Target, a VOC domain-containing protein: MIHHVQVACPAGSEARLRAFYSGTLGWTELDKPPLLAARGGCWFRVPGLGGPDGELHVGVEADFRPARKAHPAFVVDVDAVAAALAAAHHPVRWADPAEIPGRRRFHTFDPVGNRLEFLGTDPGATGRSSGT

Starting minibinder: REFTPEERARVEEARRRADELYEKYKDDPDYEVHIFVQPLAPDEKPRAYWSDEPDQPIFATDPETGEIIMLSVPKKQ

The two are predicted to dock like this:
Amino acid sequence: MIHHVQVACPAGSEARLRAFYSGTLGWTELDKPPLLAARGGCWFRVPGLGGPDGELHVGVEADFRPARKAHPAFVVDVDAVAAALAAAHHPVRWADPAEIPGRRRFHTFDPVGNRLEFLGTDPGATGRSSGT
Amino acid sequence: REFTPEERARVEEARRRADELYEKYKDDPDYEVHIFVQPLAPDEKPRAYWSDEPDQPIFATDPETGEIIMLSVPKKQ
């Protein structure tokens, strides 16, 4: 199991990240341990769907540039998250459903440019993907 | 807001690149224009970042208003 994922941010962007991850997504901000708090950045609880919660750590990186391809992916109620993003006027890029059958998913960027993926599960009774 | 000459030059370059990307694709039915606007926080350095790929974000800061624009132009599914 993954305990947490870390992405990066520019110094001074913490209020922007809180507005997105806590405000728009509704993820609870976690207190950083005191020795780590001086580094800046912020940590968030990622709610588990039927399992244990995870964490997202956003760390300050000097000369931060977004990764072009590397990104975390979160299993969520994908329609609820997409609606929350749309209400905040935040872009949502739905993926072609043929790429991973049975997995509705979309990408977005957080406010500092980290690529994020959100995906749901097939709501079917068996949990199997559709046929080819 | 006080920008150094180097910061201002980068901010102006990022704005030109964002404008060019928007104009190139705004009427192209194969692409989606994604724009997110946000204020520059106190003590935050202005954002000026771009990529040659249209689906990667461009960040441009308006030096007069302090608004940061995140623009990307992914291809439609």
């Amino acid at each position: 199991m993954i305990h947490h994922v870390q992405v990066a941010c520019p110094a001074g962007s913490e209020a922007r990240l809180r507005a997105f991850y806590s405000g728009t997504l509704g993820w609870t901000e976690l207190d950083k341990p005191p020795l780590l708090a001086a580094r800046g950045g912020c940590w968030f609880r990622v709610p588990g769907l039927g399992g244990p919660d995870g964490e997202l750590h956003v760390g300050v990186e000097a000369d931060f540039r977004p990764a072009r391809k590397a990104h975390p992916a979160f299993v969520v109620d994908v329609d609820a998250v997409a609606a929350a993003l749309a209400a905040a006027h935040h872009p949502v890029r739905w993926a072609d459903p043929a790429e991973i059958p049975g997995r509705r998913r979309f990408h977005t960027f957080d406010p500092v440019g980290n690529r994020l993926e959100f995906l749901g599960t097939d709501p079917g009774a068996t949990g199997r993907s559709s046929g080819t | 807001r006080e920008f150094t000459p180097e910061e201002r030059a980068r901010v102006e370059e990022a704005r030109r690149r964002a404008d060019e990307l928007y104009e190139k694709y705004k009427d192209d039915p194969d692409y989606e224009v994604h724009i997110f606007v946000q204020p520059l926080a106190p003590d935050e350095k202005p954002r000026a970042y771009w990529s040659d790929e249209p689906d990667q974000p461009i960040f441009a800061t308006d030096p007069e208003t302090g608004e940061i624009i995140m623009l990307s132009v992914p291809k439609k599914q």

Every structure and binding effect reported here came from computation rather than experiment.

## Round 1: E32R

Following E32R, the binder was predicted to bind far more weakly than the starting design, which remained the running best. Binder Glu32, on strand 1, had only grazed target Val92, and the variant could not be placed reliably. Repulsion from nearby target Arg93 was one possible cause.

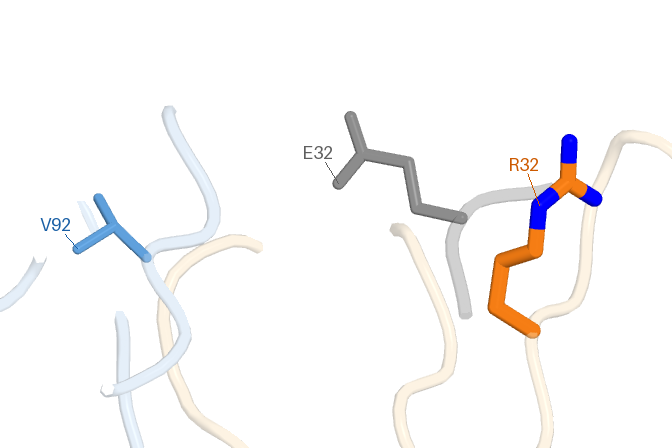
E32R overlaid on the earlier pose near target Val92, with the old side chain gray, the new one orange and the target blue. Throughout, dashed lines are the polar contacts of just the one model drawn; the text follows the consensus of the predictions, so the two can differ.

## Round 2: Y49F

For Y49F, predicted binding was about unchanged, and the substitution was not kept. Either ring on binder strand 2 lay against target Arg65 and Pro66, suggesting that the hydroxyl contributed little.

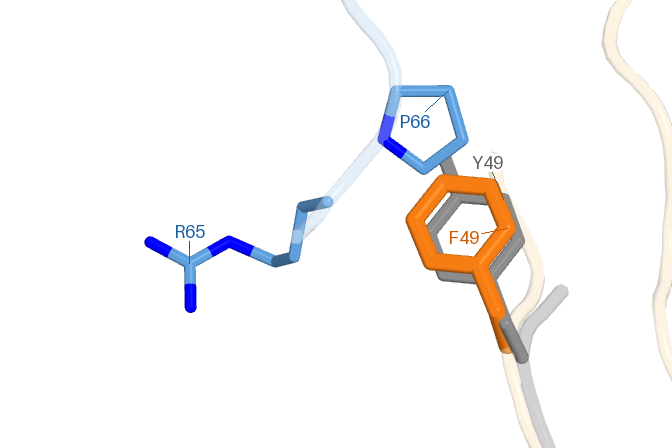
Y49F beside target Arg65 and Pro66.

## Round 3: E32Y+F36L+A41W+K75W

With E32Y+F36L+A41W+K75W, predicted binding went down, and the set was dropped. Binder Phe36 had covered target His89, His90 and Pro91, while the other three positions made only glancing contact. No dependable pose emerged to distinguish the lost ring from the added bulk.

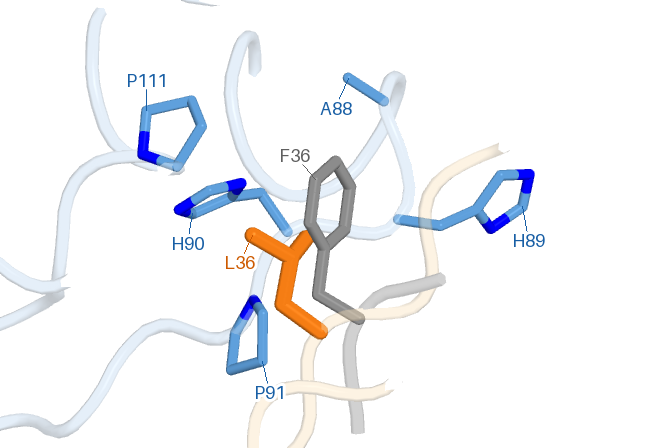
F36L with target His89, His90 and Pro91.

## Round 4: Q38E+R47S

Modelling placed Q38E+R47S below the running best. Binder Gln38 had hydrogen-bonded to target Arg16 and the Pro111 backbone; glutamate, which lacks the amide donor, kept only packing against Arg16. Binder Ser47 appeared too short to replace arginine's contact with target Pro10 and its hydrogen bond to the Val112 backbone. New contacts from binder Glu44 and Asp55 did not compensate, and neither substitution was kept.

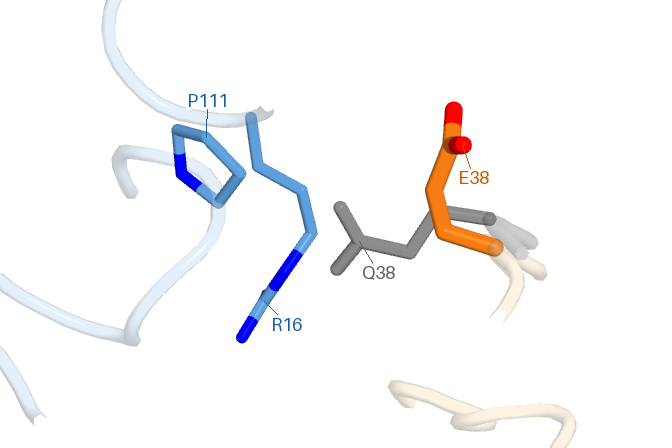
Q38E with target Arg16 and Pro111.

## Round 5: I35V+E44W

Following I35V+E44W, the binder was expected to bind far more weakly, and the pair was discarded. Binder Ile35 had been marginal to the interface, whereas loop residue Glu44 had formed a salt bridge with target Arg16. Tryptophan could not supply that charge, a plausible cause, although the pose was uncertain and neither change was tested alone.

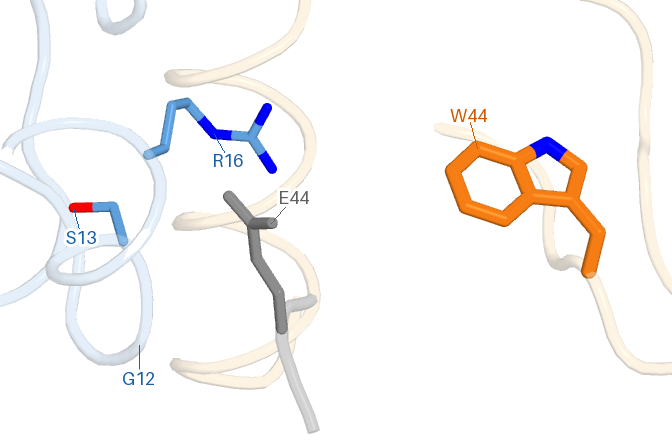
E44W overlaid on the earlier pose near target Gly12, Ser13 and Arg16.

## Round 6: H34Y+S72I

For H34Y+S72I, predicted binding weakened relative to the running best, which stood. Binder His34 had rested against target Pro91 and Arg93, and binder Ser72 had brushed target Phe109. Enlarging both may have crowded this patch, but no reliable pose confirmed it.

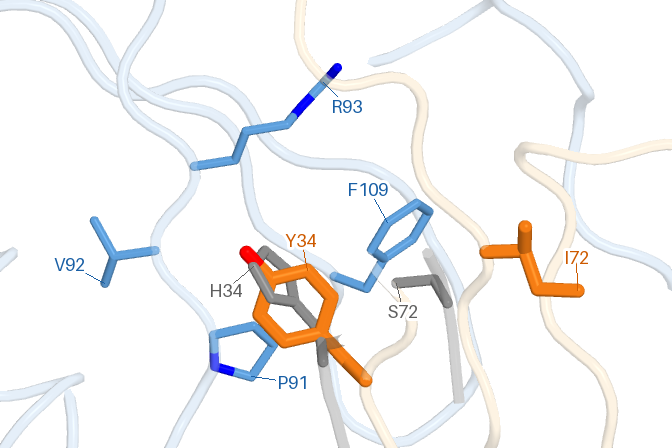
H34Y+S72I with target Pro91, Arg93 and Phe109.

## Round 7: M70K

With M70K, predicted binding fell steeply, so methionine stayed. Binder Met70, on strand 4, had leaned against target Phe109. The variant had no well-defined pose; placing a charge against that aromatic, nonpolar surface was probably costly.

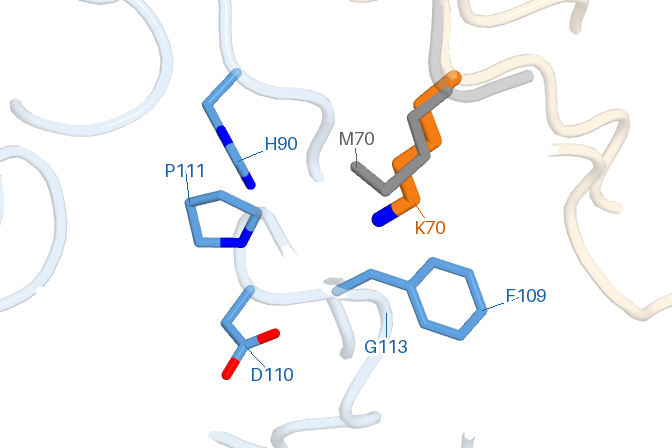
M70K overlaid on the earlier pose near target His90, Phe109 and Pro111.

## Round 8: A41I+K75H

Modelling put A41I+K75H far below the running best, still the starting design. Binder Ala41 had skimmed target Gly12 and Arg16, and binder Lys75 had just reached target Arg93. The variant's placement was uncertain, and such light contacts did not explain the loss.

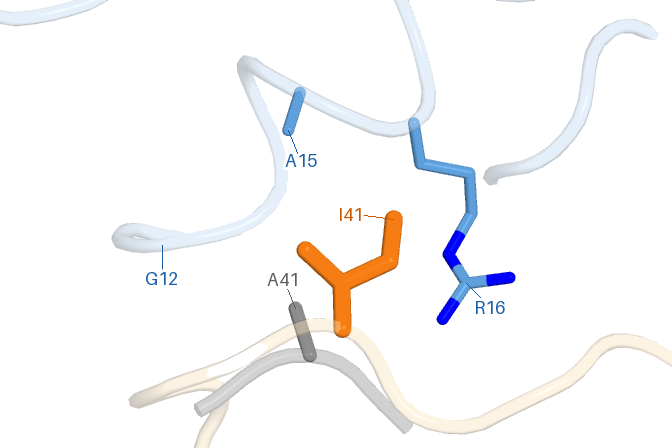
A41I near target Gly12, Ala15 and Arg16.

## Round 9: S72Y

Following S72Y, the binder was predicted to bind more strongly and became the running best. Where serine had hardly reached target Phe109, the strand 4 tyrosine packed against target Pro91, Arg93 and Phe109, apparently filling unused space. Binder Glu32 and Asp55 also gained salt bridges to target Arg93 and Arg115, respectively, while binder Pro39 lost its backbone hydrogen bond to target Arg16.

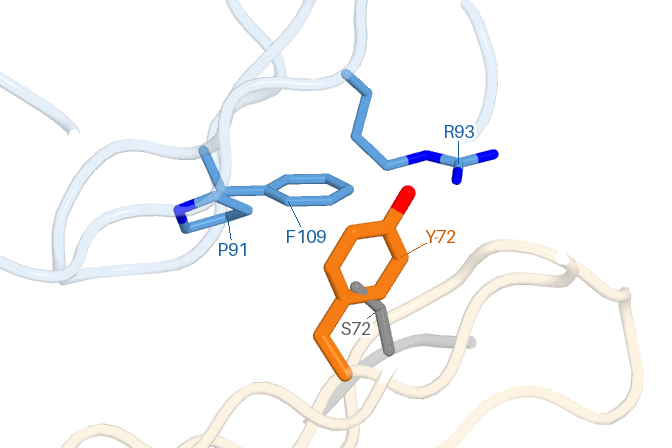
S72Y with target Pro91, Arg93 and Phe109.

## Round 10: F36S+Y49F

For F36S+Y49F, predicted binding improved, and both were carried forward. Binder Ser36 gave up the packing against target His89, His90 and Pro91, while binder Phe49 stayed on target Arg65 and Pro66. Binder Pro39 regained its hydrogen bond, and Gln56 shifted its bonding from the backbone of target Arg68 to that of Pro66 and Ala67. Removing Phe36 may have let the binder settle differently, though Y49F had proved neutral only before Tyr72 was present.

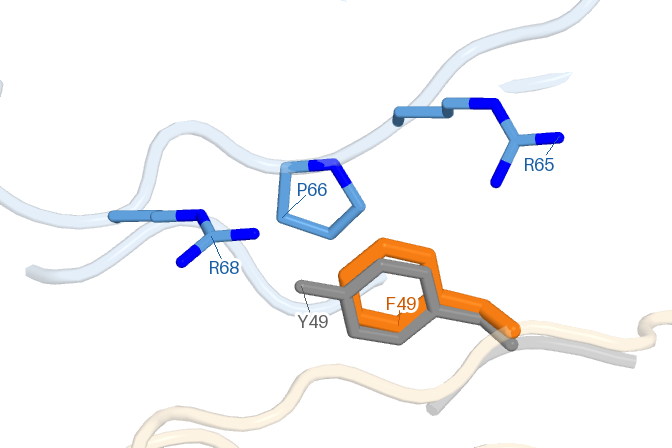
Y49F with target Arg65, Pro66 and Arg68.

## Round 11: R47Y+P74Q

With R47Y+P74Q, predicted binding went up, giving a new running best. Binder Tyr47 preserved arginine's contacts with target Pro10 and Val112, including the backbone hydrogen bond, and added target Phe64. Binder Gln74 lay against target Arg93 as proline had, and the backbone of binder Trp50 gained a hydrogen bond to target Arg65, though some polar contacts elsewhere lapsed. A ring bearing a donor plausibly suited the nonpolar patch, but neither substitution was isolated.

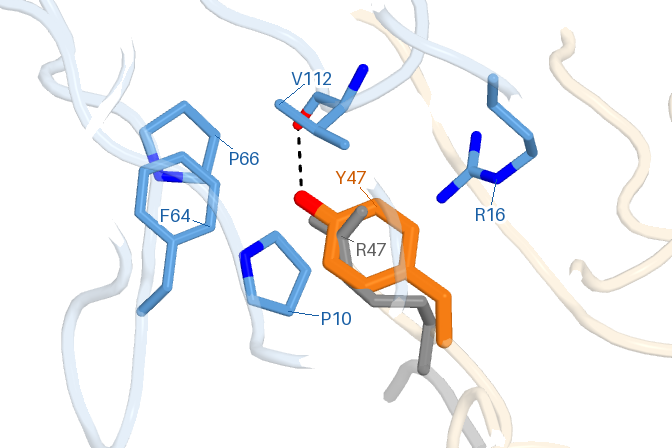
R47Y with target Pro10, Phe64 and Val112.

## Round 12: H34I+Y47L+F49R+P57A

Modelling ranked H34I+Y47L+F49R+P57A far below the running best, and nothing was kept. The binder lost rings that had met target Pro91, Phe64, Pro66 and Phe109, respectively, along with its Tyr47 hydroxyl. Without a trustworthy pose, no single loss could be blamed.

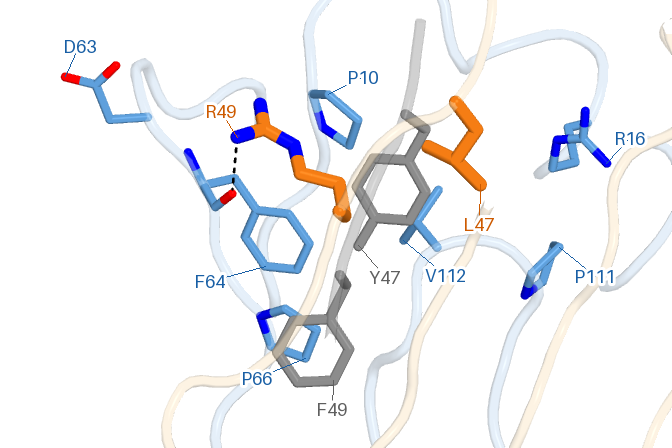
Y47L+F49R with target Pro10, Phe64, Pro66 and Val112.

## Round 13: H34E+W50F+P57V+Y72F

Following H34E+W50F+P57V+Y72F, the binder was predicted to bind far more weakly and was set aside. Binder His34, Pro57 and Tyr72 had together covered target Pro91 and Phe109, while binder Trp50 had bonded through its backbone. Reshaping that cluster and adding a charge may have disrupted it, but the pose was unresolved.

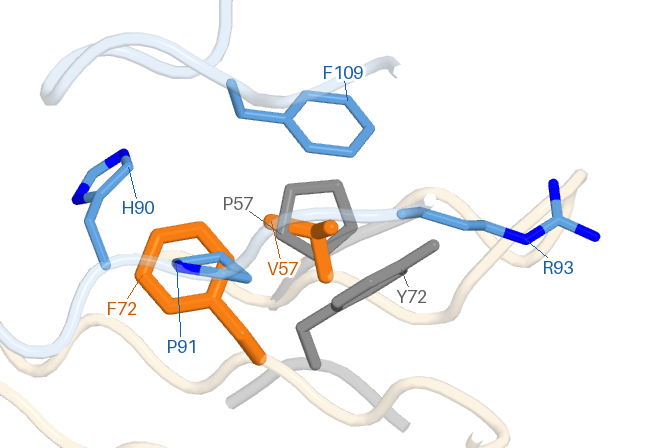
Y72F+P57V with target Pro91, Arg93 and Phe109.

## Round 14: H34T+E44D+P57W+F59S

For H34T+E44D+P57W+F59S, predicted binding weakened greatly, leaving the running best in place. Binder Phe59, on strand 3, had covered target Pro111, Val112 and Gly113, which serine could hardly do. The shorter binder Asp44 might also have strained the bridge to target Arg16, and Trp57 might have crowded target Phe109. No convincing pose settled the matter.

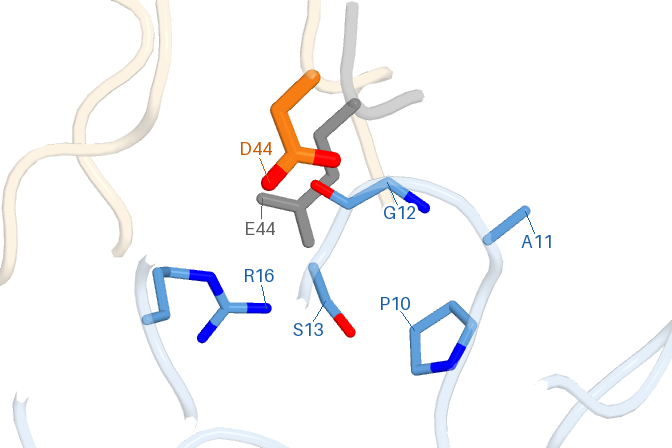
E44D overlaid on the earlier pose near target Gly12, Ser13 and Arg16.

## Round 15: A41L+F49R+W50A+F59L

With A41L+F49R+W50A+F59L, predicted binding dropped sharply, and the set was rejected. Binder Phe49 and Phe59 had packed against the target loops around Pro66 and Val112. Losing these rings, or bringing a positive charge beside target Arg65, could have been responsible, though the complex could not be modelled with confidence.

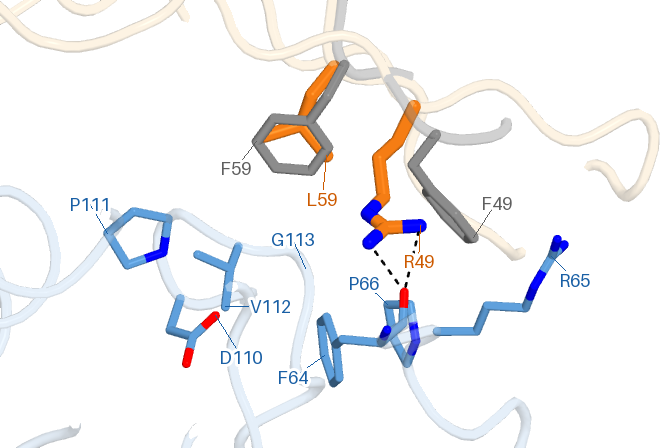
F49R+F59L with target Arg65, Pro66, Pro111 and Val112.

## Round 16: Q38M+F49V

Modelling placed Q38M+F49V about level with the running best, and the pair was not adopted. Binder Met38 retained packing against target Arg16 and Pro111, and binder Val49 kept target Pro66 but lost Arg65. Binder Ser36 gained a hydrogen bond to the target His89 backbone. A ring at position 49 thus seemed dispensable here.

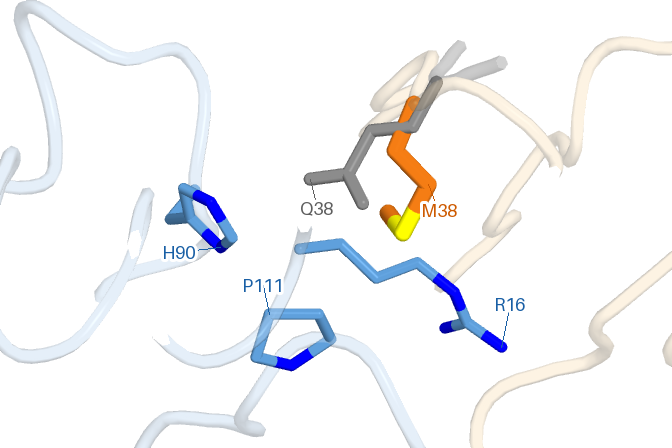
Q38M with target Arg16, His90 and Pro111.

## Round 17: Q38M+Y47V+F49V+D55N

Following Q38M+Y47V+F49V+D55N, the binder was expected to bind far more weakly and was discarded. Comparison with round 16 pointed to Y47V, D55N or both. Binder Val47 no longer reached target Pro10, Phe64 or Val112, and neutral Asn55 lost the binder's salt bridges to target Arg93 and Arg115.

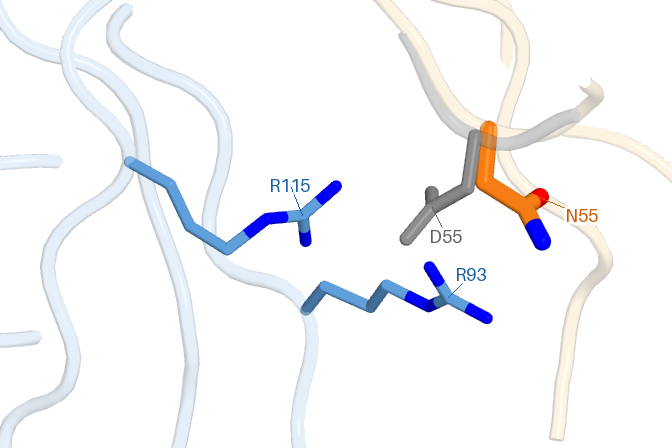
D55N with target Arg93 and Arg115.

## Round 18: H34T+I35V+A41P+P54E

For H34T+I35V+A41P+P54E, predicted binding improved, and all four entered the running best. Binder Thr34 maintained contact with target Pro91, binder Pro41 now pressed against target Arg16, and binder Gln74 gained a hydrogen bond to the target Val92 backbone. Binder Val35 and Glu54 made little or no contact. Proline may have stiffened its loop and glutamate may have complemented the arginine-rich site, but their contributions were not separated.

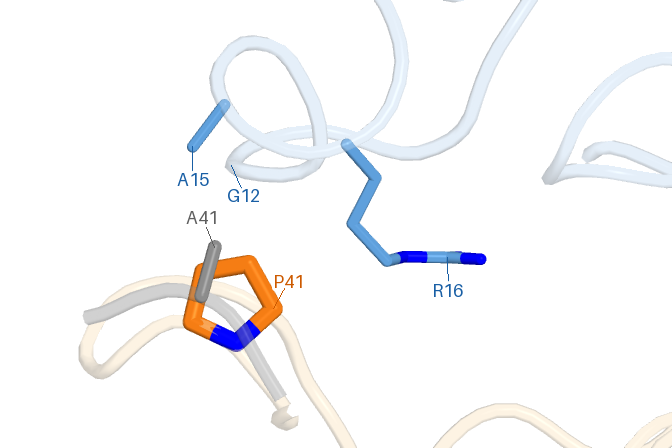
A41P with target Gly12, Ala15 and Arg16.

## Round 19: P39Y+P41Y+K45Y+Q77H

With P39Y+P41Y+K45Y+Q77H, predicted binding went down steeply, and none was retained. Binder Tyr41 packed against target Ala15 and Arg16, but the other new tyrosines scarcely reached the target. Binder positions 74 and 77 lost their hydrogen bonds to the backbone of target Val92 and Trp94. Removing two prolines may also have loosened the binder.

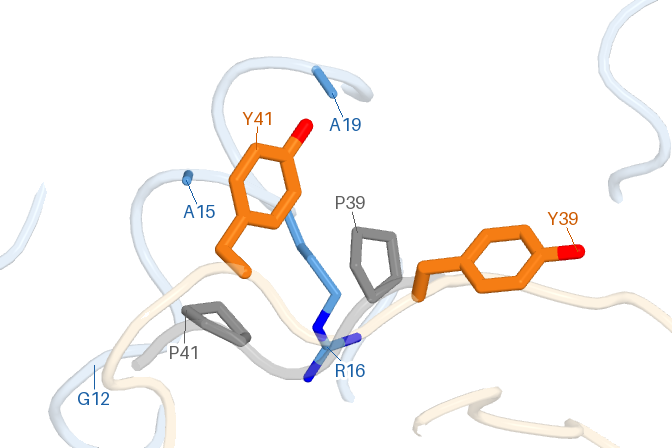
P41Y+P39Y with target Gly12, Ala15, Arg16 and Ala19.

## Final design

The best design came from round 18 and carried H34T+I35V+F36S+A41P+R47Y+Y49F+P54E+S72Y+P74Q. It had a confidently modelled interface and was predicted to bind far better than the start.

Final sequence: REFTPEERARVEEARRRADELYEKYKDDPDYEVTVSVQPLPPDEKPYAFWSDEEDQPIFATDPETGEIIMLYVQKKQ

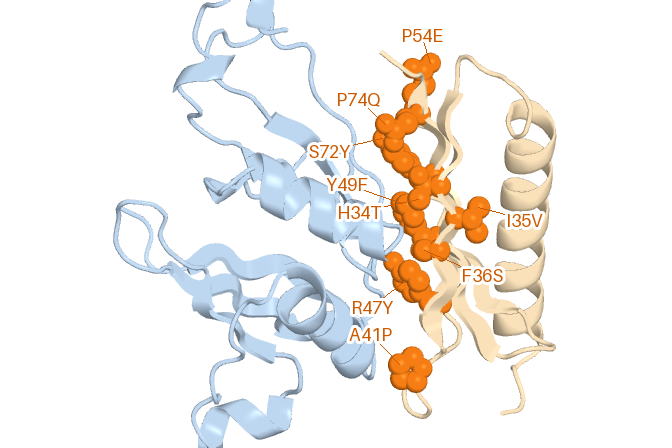
The final complex, with the target pale blue, the binder pale orange and side chains that differ from the start as orange spheres.

The predictions favored a binder that covered the target's nonpolar patches. The clearest evidence was for binder Tyr72 over target Pro91 and Phe109, flanked by binder Thr34, Pro57 and Met70. The favored design also placed Tyr47 against target Pro10, Phe64 and Val112, Phe59 over target Pro111 to Gly113, and a nonpolar residue 49 on target Pro66.

Around that packing, the predictions favored acids facing arginines: binder Glu44 with target Arg16, Glu53 with target Arg68, and Asp55 with target Arg93 and Arg115. Binder glutamines 38, 56, 74 and 77 supplied hydrogen bonds to the target backbone.

They disfavored positive charge at binder positions 32 and 70. Less directly, from combined substitutions, they argued against small or aliphatic residues at 47, arginine at 49, replacing Pro57 or Phe59, neutralizing Glu44 or Asp55, and bulky side chains at 41.